A tryptophan lay in the middle of the site, on a strand among other aromatic side chains, with two arginines and an aspartate nearby. The target was a DUF2155 domain-containing protein from Rhodobacterales, and the binder was a 119-residue nanobody. All structures were computer models, and the effects on binding were predicted from them rather than measured.

Target: MIKFLSALVLTTVFALPSFAQQKASSGTGAELRVLDKVSGQSSNYDLMSGSSMQLGQLTISLRSCRFPEGAPANDAFAYIDVTETQTAQPIFGGWMIASSPALNAMEHSRYDVWVLRCKTS

Starting nanobody: EVQLVESGGGVVQPGRSLRLSCAASGFIFELFSMSWVRQAPGKGLEWIGDISFDGITNYNPSLKSLVTISRDDSTNTLYLQMNSLRAEDTAIYYCAKGGLSKRGKFDLWGKGTLVTVSS

Co-folded model of the target and the binder:
Amino acid sequence: MIKFLSALVLTTVFALPSFAQQKASSGTGAELRVLDKVSGQSSNYDLMSGSSMQLGQLTISLRSCRFPEGAPANDAFAYIDVTETQTAQPIFGGWMIASSPALNAMEHSRYDVWVLRCKTS
Amino acid sequence: EVQLVESGGGVVQPGRSLRLSCAASGFIFELFSMSWVRQAPGKGLEWIGDISFDGITNYNPSLKSLVTISRDDSTNTLYLQMNSLRAEDTAIYYCAKGGLSKRGKFDLWGKGTLVTVSS
């Protein structure tokens, strides 16, 4: 008389981390757009991370440009400082967001400045 | 959902050390400055210090020798190391998230973790 012994229920539950975080990657620089509200002209400028440029009496510095990991075309986050060149008086400092340019906009009587995209090469 | 959750509080003897953690979710943690603030019983809020997105720390001068703030962007975690704890360090400890502006105010707070320093 042969009896079959039923063995073994093994259940392994893989818990995915419920705390998955949004991540960003570094670009090499940013493409900025500037509107001169006096002339009505807009222009694009490429600026490498760690570099500065002159805009009239302003100095615009780019510290870092970050973009959503794996999706560089979807958004850009540029950390920008703007000062008056002669006095070093601060005008703006912080992150600009390409998809939401009004969220942390620079306030200036002549120039509007915002990020279009990060450079990746 | 944007959240900050502090942990590591509890009852600790004077002279001991304690490390608090703040787990962040729902935002790109590495972009933002982060801060520690505490509130002792019957007192107002006391700023402990902050750490910028690039790791630069600033401390309340009265606490500078007793605390260290660090961050781990790979785990979205802010840390507060406290040493040589005293009874006056009994407080609720909060982490707080900075905003997009360099000079902005905190835009999000955790619910806090209680630290009790008692012999």

Numbering runs sequentially along each chain, without an antibody scheme. The tryptophan was target W95, and all three of the nanobody's binding loops, CDR1, CDR2 and CDR3, reached it.

## K102R

Binder K102, in CDR3, formed a salt bridge with target D81 and a backbone hydrogen bond with target G93. Next to the starting design, the K102R variant was predicted to bind worse. Arginine kept both interactions but came close to target R63, so repulsion from its broad, positive head may have been the cost. Lysine stayed.

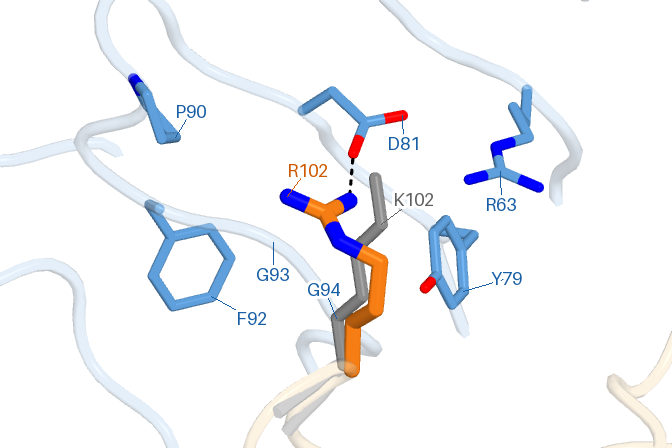
K102R, with the old side chain gray, the new one orange, and target residues including R63, D81 and G93 blue. In every panel, a dashed line is a polar contact in that particular model; the text goes by what most predictions agree on, which may be fewer bonds.

## I28L and F53V

Binder I28, in CDR1, rested against target Q22 and F77, while binder F53, in CDR2, lay against target R63, Y79 and W95. Together, I28L and F53V probably meant a large loss in predicted affinity. The variant could not be placed reliably on the target. Losing the aromatic ring was a plausible cause, but the effects of the two replacements could not be separated.

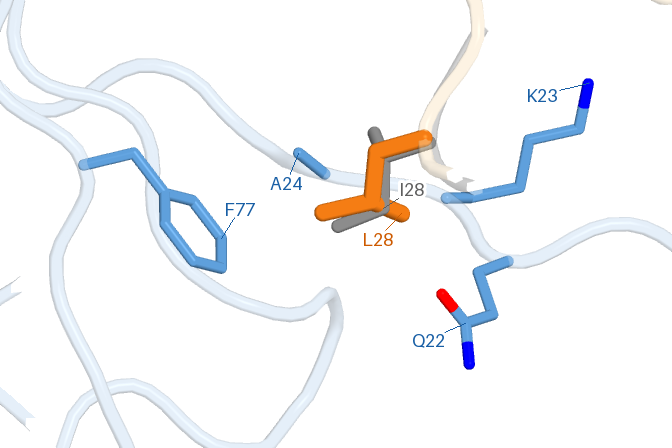
I28L laid onto the earlier design's pose, beside target Q22, K23, A24 and F77.

## L31I

Binder L31, in CDR1, nestled among target R66, F77 and W95, and its backbone hydrogen-bonded to that tryptophan. With L31I, the computed affinity fell sharply, and no trustworthy pose emerged. Isoleucine matches leucine in size but branches closer to the backbone, which suggested that shape mattered here as well as hydrophobicity.

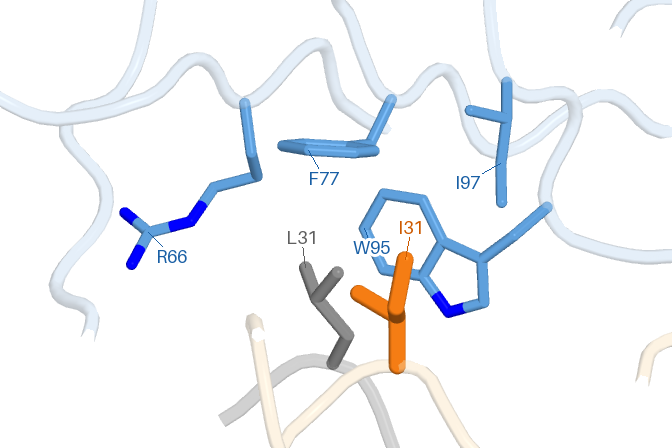
L31I among target R66, F77, W95 and I97.

## E30Y

Binder E30, also in CDR1, made a salt bridge with target R66. The E30Y variant's predicted affinity sank far below that of the start. Its placement was uncertain, but a bulky neutral ring would have given up the charge pairing and might have been hard to accommodate.

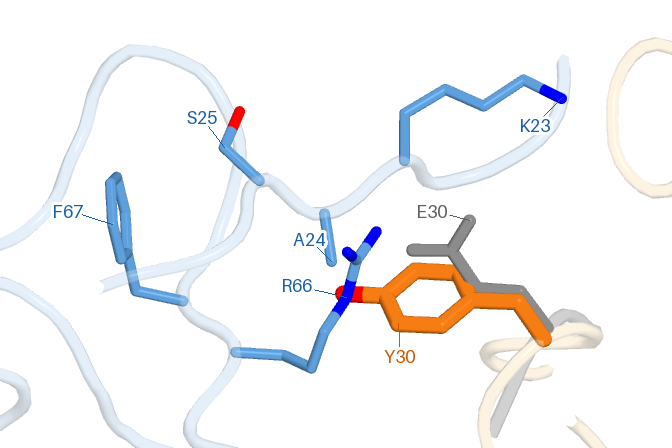
E30Y laid onto the earlier design's pose, near target A24, S25 and R66.

## L31V

L31V shortened the binder leucine that touched target R66, F77 and W95. The prediction was a much worse binder, with no dependable model of the complex. Valine shares isoleucine's early branch, so both results fitted the idea that this spot needed leucine's more distant fork.

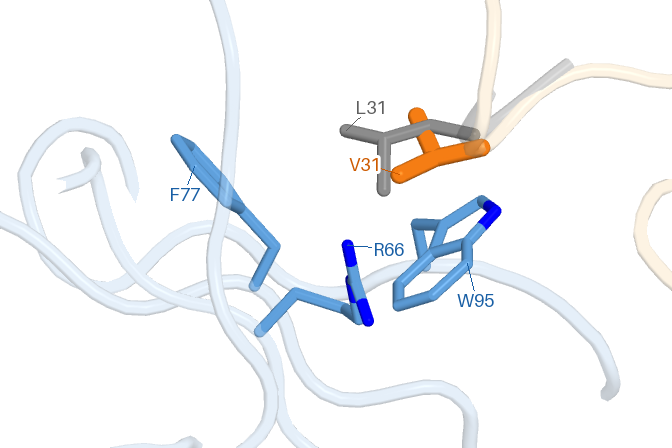
L31V laid onto the earlier design's pose, with target R66, F77 and W95.

## I28Y and L31I

This variant combined I28Y, at the position touching target Q22 and F77, with L31I, at the one touching target R66, F77 and W95. Next to the best design so far, still the start, it was predicted to bind worse.

Binder Y28 hydrogen-bonded to target Q22 and spread over K23, A24, P68 and F77. Binder I31 touched target F77, W95 and I97, but lacked leucine's R66 contact and backbone hydrogen bond. Elsewhere, binder F53 and D54 lost target R63, and framework S74 lost its bond to target K23. The setback was smaller than with L31I alone, hinting that tyrosine partly compensated. The pair was not kept.

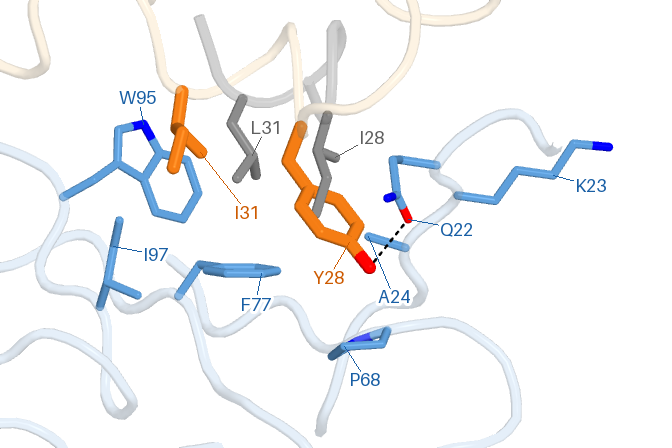
I28Y and L31I with target Q22, K23, A24, P68, F77, W95 and I97.

## F53H and S101F

F53H changed the binder ring lying against target R63, Y79 and W95, and S101F enlarged a CDR3 serine that only grazed target G93, G94 and N104. The modelling pointed to a large loss in affinity and gave no reliable arrangement. A more polar ring at 53 or crowding at 101 could each have been responsible.

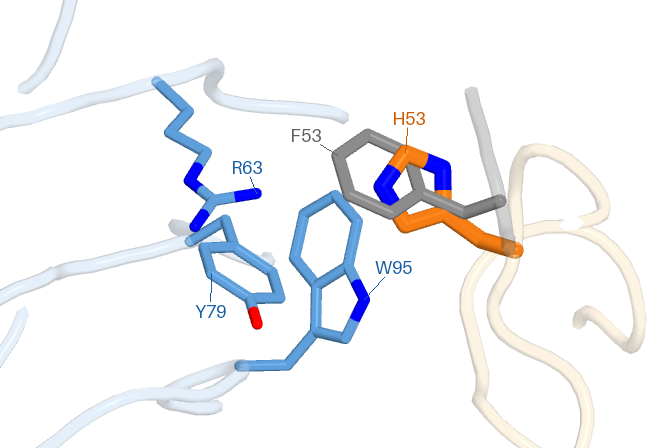
F53H beside target R63, Y79 and W95.

## F53Y

F53Y added only a hydroxyl to the binder ring that met target R63, Y79 and W95. With it, the predicted affinity fell steeply. The complex was too uncertain to show new contacts, but the hydroxyl may have lacked room or a hydrogen-bonding partner.

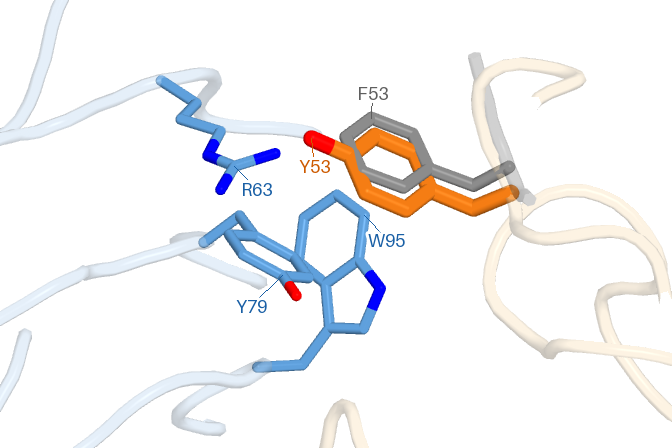
F53Y beside target R63, Y79 and W95.

## D54W

Binder D54, in CDR2, paired its negative charge with target R63. The D54W variant's expected affinity dropped far below that of the best design so far, and its position on the target was unresolved. Tryptophan could not have kept the salt bridge, and its bulk may have added to the cost.

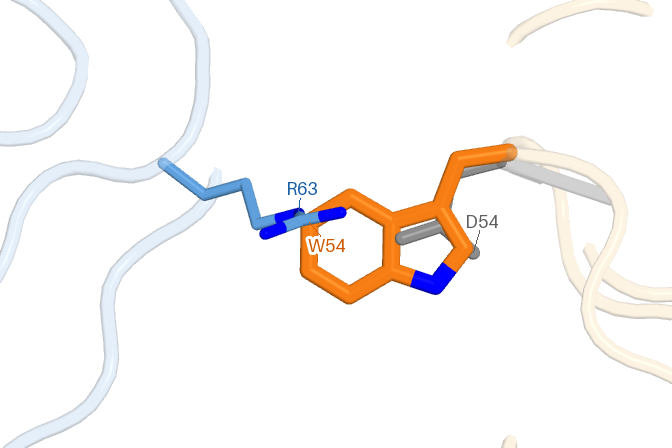
D54W laid onto the earlier design's pose, next to target R63.

## L100V

Binder L100, in CDR3, made a backbone-to-backbone hydrogen bond with target W95 and set its side chain against target W95, I97, L103 and N104. L100V came out as a much worse binder in the prediction. No convincing pose was found, but valine was probably too short for this largely hydrophobic patch.

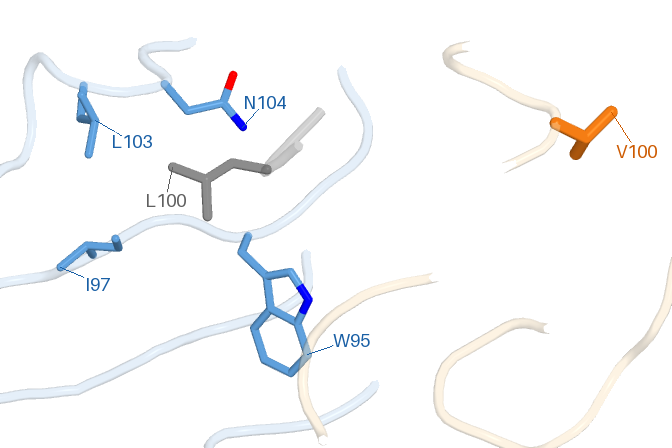
L100V laid onto the earlier design's pose, with target W95, I97, L103 and N104.

## L100Q

L100Q put a polar amide where the same binder leucine met target W95, I97, L103 and N104. Next to the best design so far, this variant was predicted to bind far worse, again without a reliable pose. Glutamine had the length that valine lacked, so the patch seemed to need nonpolar character as well as reach.

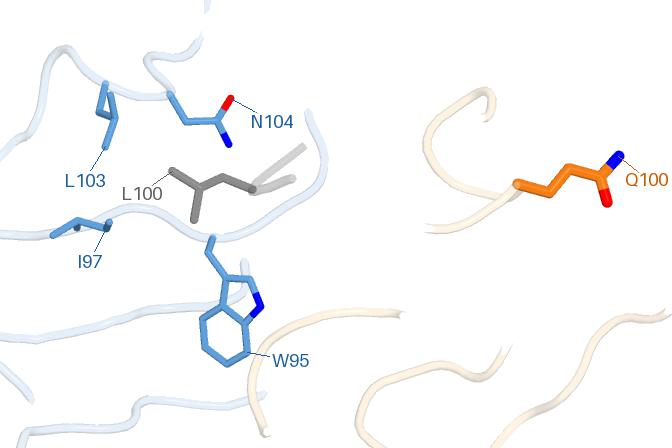
L100Q laid onto the earlier design's pose, with target W95, I97, L103 and N104.

## R103Y

Binder R103, in CDR3, had no lasting contact with the target. R103Y brought a predicted gain in affinity. The tyrosine lay against target P90, F92 and G93, while binder E30 gained contact with target A24, and binder K102 with target Y79. An aromatic ring probably suited the proline and phenylalanine surface better than a flexible, charged chain had. This became the best design so far.

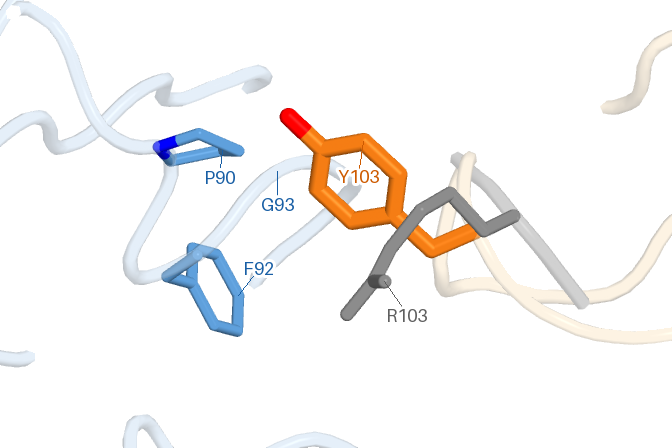
R103Y with target P90, F92 and G93.

## I28Y and S101T

With Y103 in place, binder I28 touched target F77, and binder S101 only brushed target G93, G94 and N104. With I28Y and S101T, the computed affinity rose.

Y28 covered target Q22, K23, A24 and F77, and T101 hydrogen-bonded to the backbone of target G93, although binder Y103 lost its contact with that glycine. The broader packing, the new bond or both could have explained the gain. Both replacements were carried forward.

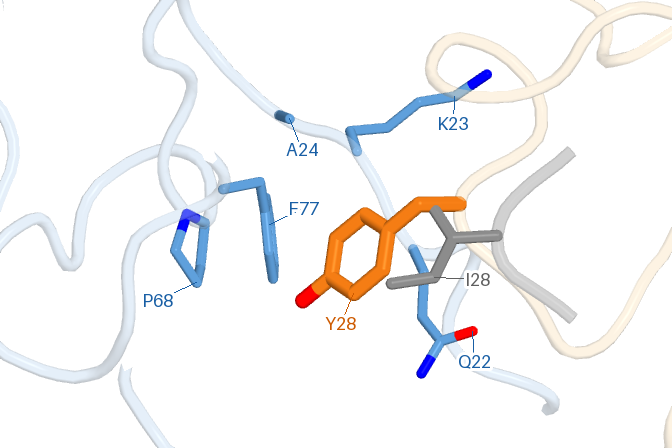
I28Y with target Q22, K23, A24, P68 and F77.

## K105G

Binder K105, in CDR3, made no persistent contact with the target. The K105G variant's predicted affinity rose above that of the best design so far, and the replacement was kept. Glycine made no steady contact either, but binder Y103 now settled against both target F92 and G93. The effect was presumably indirect, perhaps because glycine's backbone freedom let the loop seat itself better.

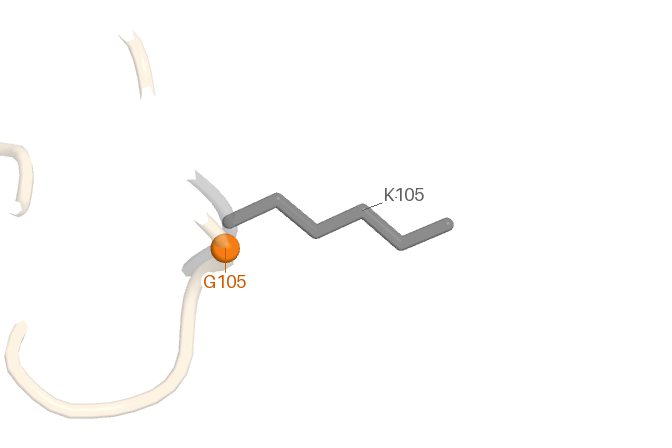
K105G, with no target residue close enough to be drawn.

## F53Y in the updated design

Binder F53 now touched target R63, S64, R66, Y79 and W95. In this setting, F53Y was predicted to make a worse binder. Tyrosine kept only target Y79 and W95, binder D54 lost its salt bridge with target R63, and binder Y103 lost target G93. The hydroxyl may have pushed CDR2 out of position, which would also fit the earlier F53Y result. Phenylalanine stayed.

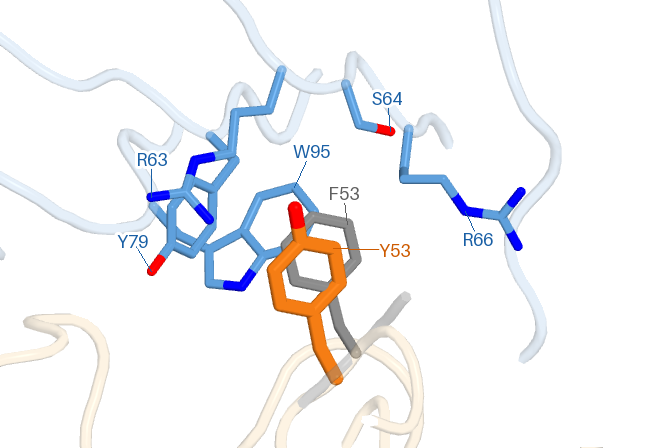
F53Y with target R63, S64, R66, Y79 and W95.

## Y28G

Y28G removed the binder side chain that covered target Q22, K23, A24 and F77. The modelled result was a large loss in affinity, with no credible placement on the target. Glycine left nothing to cover that surface and may also have loosened CDR1, so tyrosine was retained.

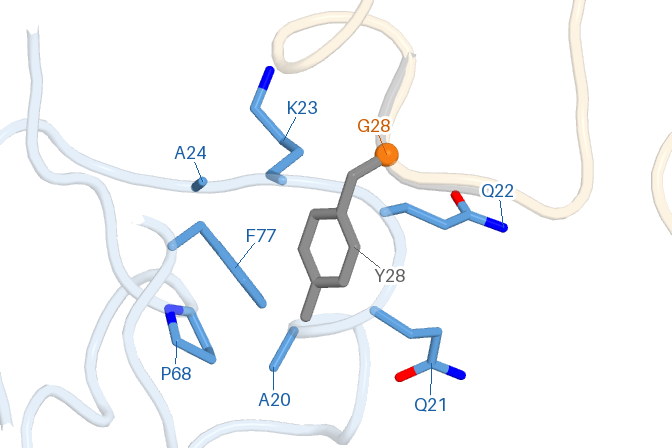
Y28G laid onto the earlier design's pose, near target Q22, K23, A24 and F77.

## What the predictions favored

The best design overall carried I28Y, S101T, R103Y and K105G. It was predicted to bind far better than the start, although its modelled interface was only moderately confident.

Final nanobody: EVQLVESGGGVVQPGRSLRLSCAASGFYFELFSMSWVRQAPGKGLEWIGDISFDGITNYNPSLKSLVTISRDDSTNTLYLQMNSLRAEDTAIYYCAKGGLTKYGGFDLWGKGTLVTVSS

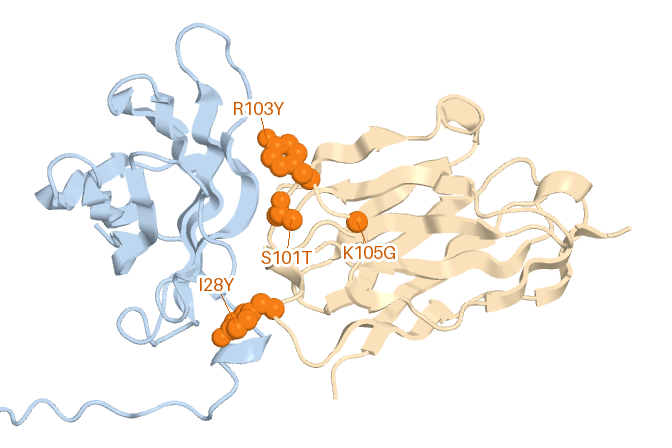
The whole final complex, with the target pale blue, the binder pale orange, and side chains that differ from the start as orange spheres.

The predictions favored closely fitted nonpolar side chains around target W95: leucine at binder positions 31 and 100, and phenylalanine at 53. Beside this core they favored complementary charges, with binder D54 against target R63 and binder K102 against target D81. Glutamate was preferred to tyrosine at binder position 30, although in the final model it contacted target A24 instead of pairing with R66.

At the edges, the best design used binder Y28 to cover target Q22 to A24 and F77, and binder Y103 to cover target F92 and G93. Its CDR3 hydrogen-bonded along the target's G93 to W95 strand, with glycine at binder position 105 and threonine at 101, the latter never tested alone.

The changes to avoid, on these predictions, were early-branching side chains at binder positions 31 and 100, added polarity at 53 or 100, large aromatics in place of the acids at 30 and 54, arginine at 102, and removal of the side chain at 28.